Q: A helix glutamate, within reach of all three loops of a nanobody, marks this site on RimI, the ribosomal protein S18 acetylase of a Clostridiales bacterium.

The target is: MEEKFICKIASPEEMDRKWDYEIESNPSDRDNWITWKAEAISGRLSGVSLPYYGILDGNIICEATAFIRQDLLPDCRDVMDEHTAYLGAFRTVEAWRGRGYFSRLFSFMLEDLKQRGFTKFLLGVEPEETVNQSIYAHWGFTELVKSGTNTYPDGTVIRVDYYLKQ

The starting binder is: QVQLVETGGGLVQAGGSLRLSCAASGNISVLVMMGWFRQAPGKQRELVAAIFLLDLTVYADSVKGRFTISRDNTKGSVYLQMNSLKPEDTAVYYCAARELRIRPGPKPYWGRGTQVTVSS

A model of the two together, with the target as the first chain:
Amino acid sequence: MEEKFICKIASPEEMDRKWDYEIESNPSDRDNWITWKAEAISGRLSGVSLPYYGILDGNIICEATAFIRQDLLPDCRDVMDEHTAYLGAFRTVEAWRGRGYFSRLFSFMLEDLKQRGFTKFLLGVEPEETVNQSIYAHWGFTELVKSGTNTYPDGTVIRVDYYLKQ
Amino acid sequence: QVQLVETGGGLVQAGGSLRLSCAASGNISVLVMMGWFRQAPGKQRELVAAIFLLDLTVYADSVKGRFTISRDNTKGSVYLQMNSLKPEDTAVYYCAARELRIRPGPKPYWGRGTQVTVSS
């Protein structure tokens, strides 16, 4: 049977349904997911971000988000210009990983962003995520432009390397 | 690290007003959203109001028109003006803040909460 996979920018209504599902599916971390939903939808409505969904037979199976207001990004604005988009919030539902769906979504996102005038793309990866680093390097994210740290609310400090693709 | 401290809770008669304040300290430059959640006894914590970049605000339907969220960008403080208070607004009110959710891992910051009690 042929599977129908489409890529699109998520509507606020699609986001509302997707995030409500995540909240219901994660009861032990409900407060985190509720605050995350509020942030994500606000980013879409304000124009700070563009969330992209990969949808297989009506089910949202992967997502990526472009953050396109470089002047408002706290961690990265010193290495971005008005033609740079920050790419993050990458997720693929576990059952569908490793089948190329996220790569198709990622290509769709980059093409849409190019049509919107973005010519440079930035992402962050932890140094310990060597598999992800290799994947991103294969996609052309090879220029290390910044290294920094993030501190989680529990005090955990992680290091982040920021890579650019032109 | 970010620490959030709420003040301004208390006992008030129905129809009255209170103003909650949340002071953020630490690495506050990373925060893109601050807001207020509340938890009444025996209920789950719920969003009351939040303020995001470019001063975009969101409100729960139950408080719209009665509550106003605002912030002082220079101090990293957020305020909740609560007017026309009702007994059903009785709850512990928590300040919350988020970094931009670019990666798995970062969770919201929470204050310890301040009690608001509205008597009839």

How do they meet?

A: The structures and binding outcomes here all come from computation, not measurement. That glutamate, target E39, meets binder M33 in CDR1, F52 in CDR2, and R98 and R101 in CDR3. Numbering is sequential along each chain, with no antibody scheme. Each variant is built on and compared with the reference, the best design so far.

Q: Is S29I likely to gain or lose affinity?

A: Likely to lose it. In CDR1, serine only grazes target P74, and isoleucine finds no steady partner. Binder M33 also loses its packing against target A38 and E39, which may contribute.

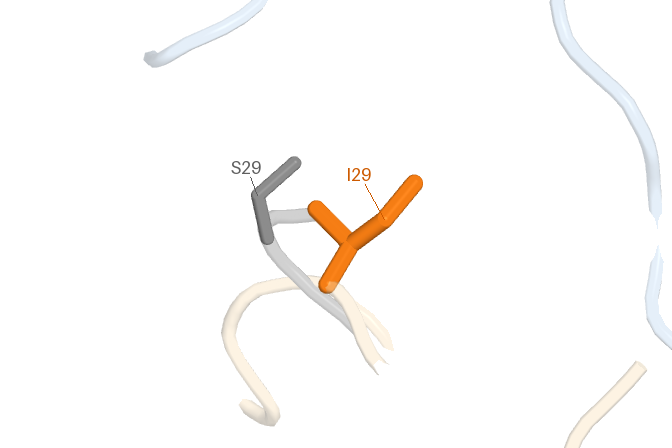
S29I, with the old side chain gray and the new one orange; target residues, blue in close-ups, are too distant to appear here. Only one of the repeated predictions is pictured each time, with dashes for its possible hydrogen bonds; the text counts only contacts that most of the models share.

Q: Would M33P, L54T and I102V together bind better or worse than the reference?

A: Far worse, by prediction, with no reliable pose. In the reference, M33 rests against target T35, A38 and E39, L54 in CDR2 against target L72, and I102 in CDR3 against target F67 and Y86. All three loops change, so the blame cannot be placed.

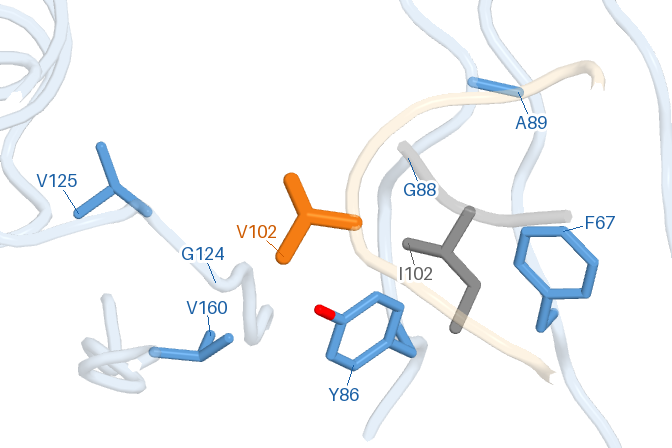
I102V, with the variant laid onto the earlier pose, near target F67, Y86 and A89.

Q: What is your verdict on L100F, R103Y and P106L: help, hindrance or neither?

A: A predicted hindrance. Within CDR3, F100 keeps target F67 and adds L73, Y103 adds hydrogen bonds to the target backbone from G124 to E126, and L106 still meets target Y152. Binder M33 loses target A38 and E39, but given those gains, the contacts do not readily explain the decline.

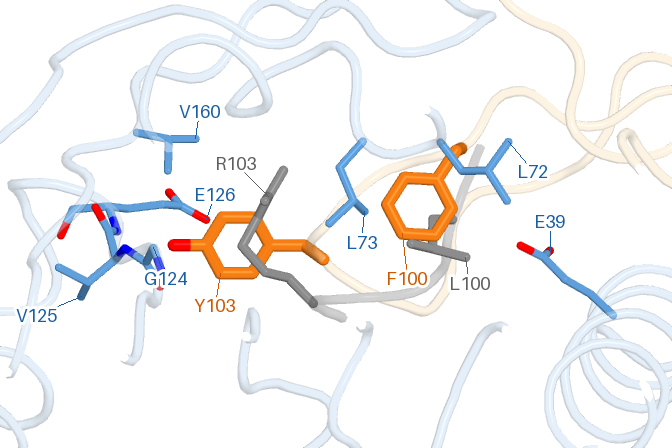
R103Y and L100F, with target L73, G124, V125, E126 and V160.

Q: Would you keep or drop a variant with S29L, F52V and P104L?

A: Drop it; predicted binding suffers badly. The original F52 spans target E39, S42, G43, S46 and V48, while the backbone of P104 in CDR3 hydrogen-bonds to target Y152. The variant cannot be placed with confidence, so its contacts are unknown.

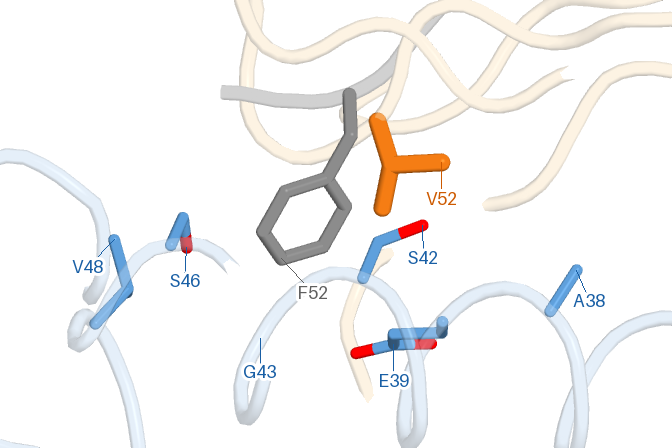
F52V, with target E39, S42, S46 and V48.

Q: Is affinity likely to rise or fall with L56T, R98Y and R101V?

A: Likely to fall sharply, and no dependable pose emerges. Binder L56 in CDR2 normally lies against target S42, L45 and S46. Both binder arginines touch target W36, and R98 forms a salt bridge with target E39. Removing two positive charges near that glutamate may hurt, though no substitution is isolated.

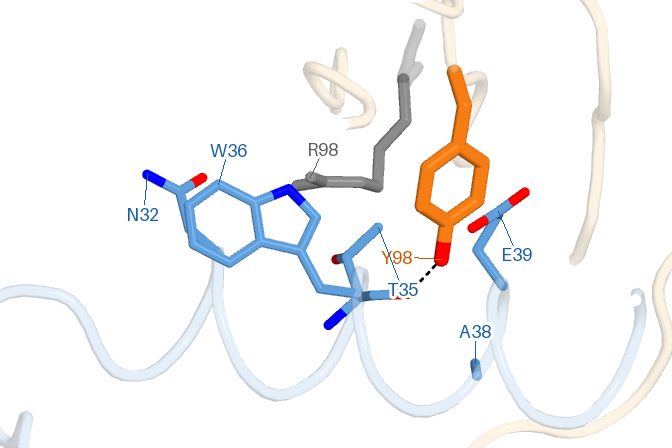
R98Y, with target N32, T35, W36 and E39.

Q: Would L53F, G105P and Y109A bind better or worse?

A: Much worse than the reference, as modelled. In CDR2, F53 meets target V48 and L72 just as leucine does. In CDR3, position 105 trades a faint touch on target Y152 for W36, and A109 gives up most of tyrosine's contact with target P153. Binder I102 also loses its backbone hydrogen bond to target A89, perhaps because proline constrains the loop.

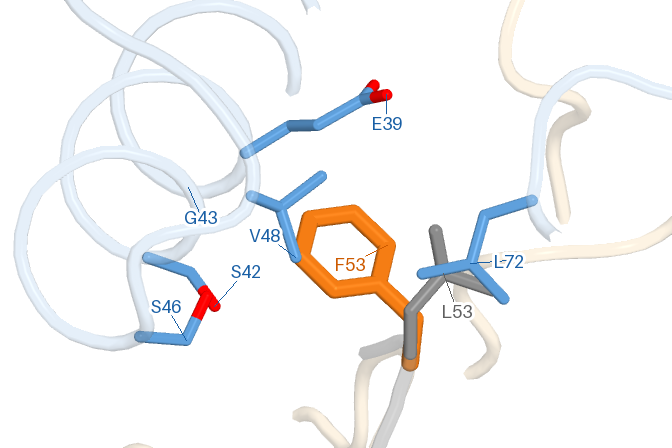
L53F, with target S46, V48 and L72.

Q: Is P106S a help, a hindrance or neither?

A: A large predicted help, and this becomes the reference. Proline sits against target Y152, which serine only brushes. Elsewhere, binder L53, L54 and R101 gain target F67, V48 and W19 respectively, while the salt bridges of binder R98 and K107 disappear. The local contact does not explain the gain; removing proline's ring may let CDR3 settle differently.

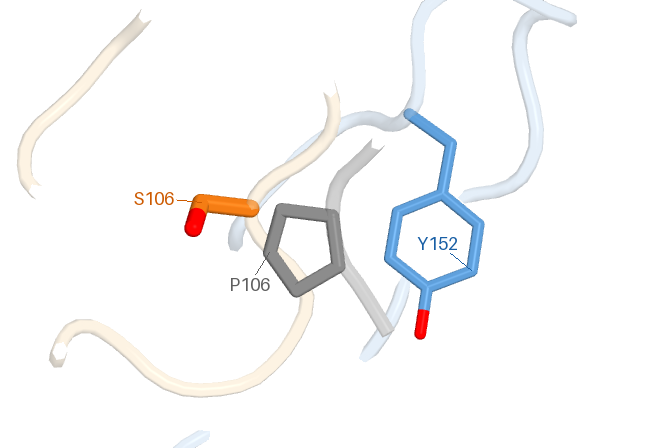
P106S beside target Y152.

Q: Keep or drop V30G, L100V and R101I?

A: Drop them; computed binding suffers greatly, and the pose shifts. G30 in CDR1 stays marginal, and V100 exchanges target Y86 for L73. Binder R101 contacts target W19, W36, A40 and T65 and forms a salt bridge with E39, whereas isoleucine retains only packing with target W36 and E39. Losing arginine's reach and charge is a plausible cause.

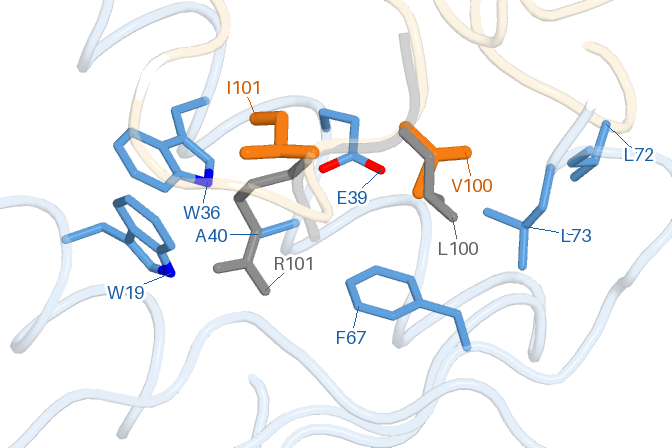
R101I and L100V, with target W19, W36, E39 and F67.

Q: Assess V30A, E99I and I102V: is affinity gained or lost?

A: Probably lost. Binder positions 30 and 99 go from glancing contacts to no steady ones. The pose moves, and where I102 nestles among target T65, Y86, G88 and A89, valine meets target N150 instead. The shorter side chain may fill that recess less well.

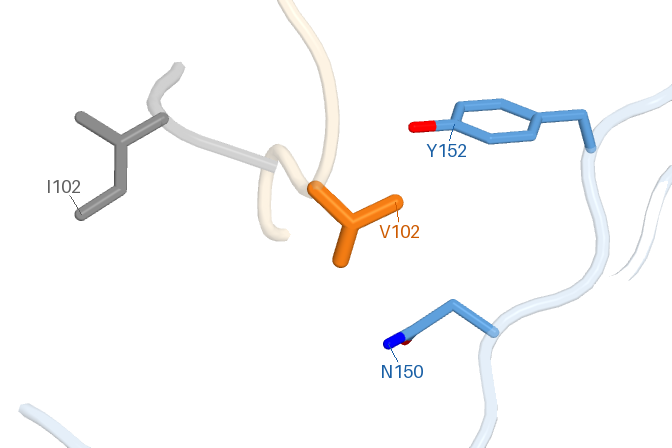
I102V, with the old binder laid onto the new pose, near target N150 and Y152.

Q: Would L100V alone bind better or worse?

A: Neither; it is predicted to be about the same, so the reference stands. Valine keeps target F67 and loses Y86. This suggests that the steep loss with V30G, L100V and R101I comes from the other substitutions or from the combination.

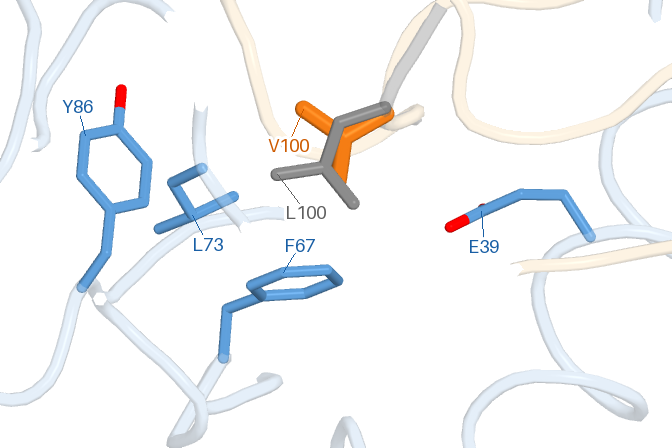
L100V, with target F67, L73 and Y86.

Q: What is your verdict on F52V by itself?

A: A hindrance to predicted binding. Phenylalanine lies across the target surface from E39 to V48, while valine reaches only target A38. A broad ring probably covers this helix face in a way that a short, branched side chain cannot.

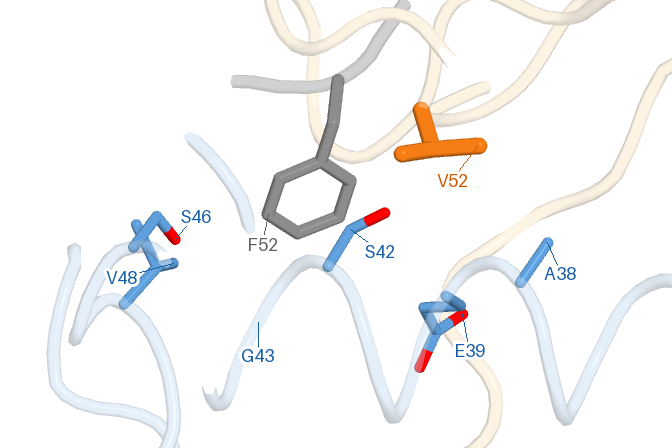
F52V, with target A38, E39, S42, G43 and V48.

Q: Would you keep V30P, L56Y and L100P?

A: Keep them; modelled binding improves, making this the reference. In a shifted pose, P30 packs against target L72 and P74, where valine hardly makes contact. Y56 keeps target S42 and trades L45 and S46 for A38 and I41. P100 keeps target F67 and trades Y86 for L72 and L73. The nonpolar proline rings may suit this leucine-bearing target loop, but the credit belongs to the set.

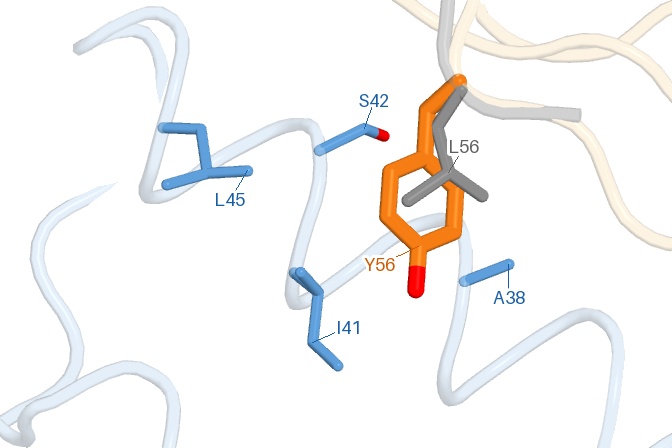
L56Y, with the old binder laid onto the new pose, near target A38, I41, S42 and L45.

Q: Is E99Y likely to gain or lose affinity?

A: Likely neither; affinity probably holds, and the reference is unchanged. Both side chains at this CDR3 position merely skim target E39. Packing by binder P100 and I102 rearranges with no clear net effect.

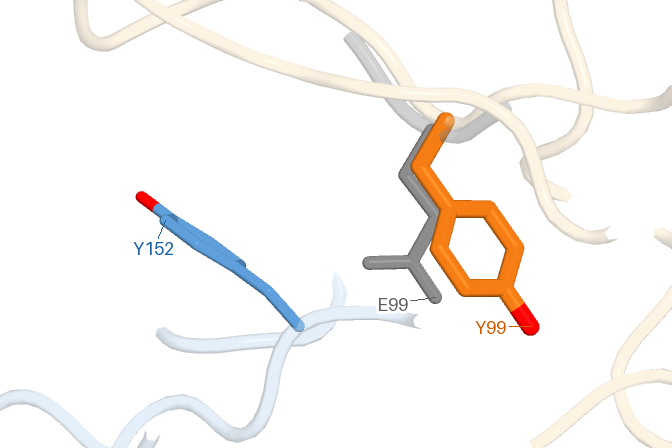
E99Y, with target Y152.

Q: Would V32A bind better or worse than the reference?

A: About the same in the prediction, so valine stays. Alanine gives up this CDR1 contact with target E39, while binder S29 gains a hydrogen bond to the backbone of target L72 and binder L31 reaches target V48. These may compensate.

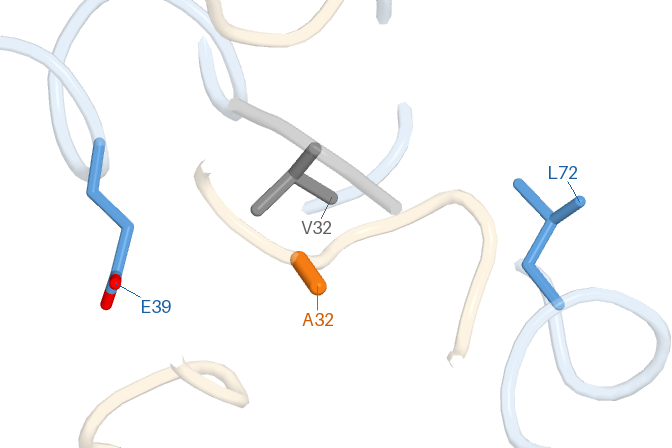
V32A, with target E39 and L72.

Q: Are E99Y, S106Q and K107L together a help, a hindrance or neither?

A: A predicted help, and all are carried forward. Y99 now rests on target P74, and Q106 remains peripheral. K107 has a salt bridge to target D154 and hydrogen bonds to target Y152 and T156; leucine instead lies along target T151, Y152 and P153. Binder G105 gains a backbone hydrogen bond with target T151. Nonpolar packing may suit those tyrosine and proline rings. Since E99Y alone is neutral, the gain seems to need at least one of its companions.

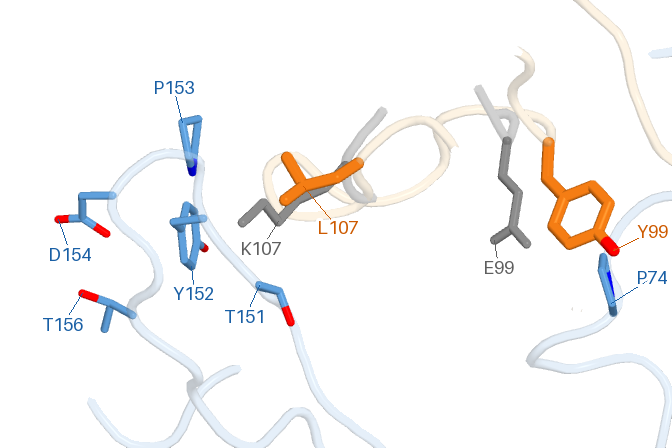
K107L and E99Y, with target P74, T151, Y152, P153 and D154.

Q: Which design is best overall?

A: The one carrying V30P, L56Y, E99Y, L100P, P106Q and K107L relative to the start. It is predicted to bind far better than the starting nanobody, with a confidently modelled interface.

Its sequence is: QVQLVETGGGLVQAGGSLRLSCAASGNISPLVMMGWFRQAPGKQRELVAAIFLLDYTVYADSVKGRFTISRDNTKGSVYLQMNSLKPEDTAVYYCAARYPRIRPGQLPYWGRGTQVTVSS

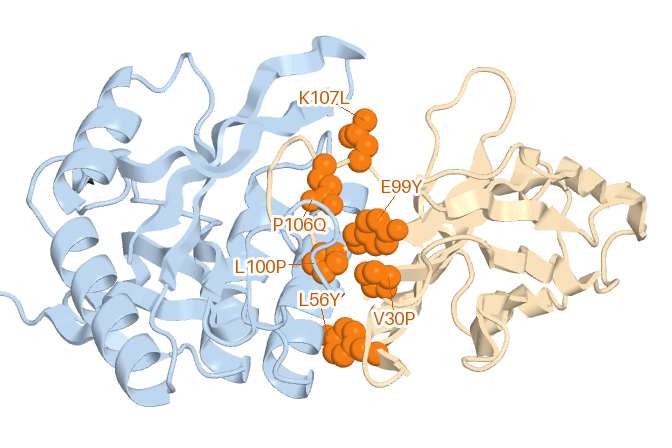
The final complex, with the target pale blue, the binder pale orange and side chains that differ from the start as orange spheres.

Q: What does this target want from a binder?

A: The predictions favor aromatic side chains at binder 52 and 56 along the helix bearing target E39, with binder R98 and R101 engaging that glutamate. They favor nonpolar packing elsewhere: binder P30 and P100 against the target loop from L72 to P74, I102 against target F67 and Y86, and L107 against target T151 to P153. Binder R103 adds a salt bridge to target D75 and hydrogen bonds to target N150 and Y162.

The firmest lessons come from single substitutions: keep the ring at binder 52, replace proline at 106, where serine and glutamine both appear in improved designs, and avoid isoleucine at 29. The other preferences rest on grouped substitutions or modelled contacts, as does the caution against replacing the CDR3 arginines or shortening I102. Binder positions 32, 99 and 100 tolerate some change, and added contacts alone do not ensure better predicted binding.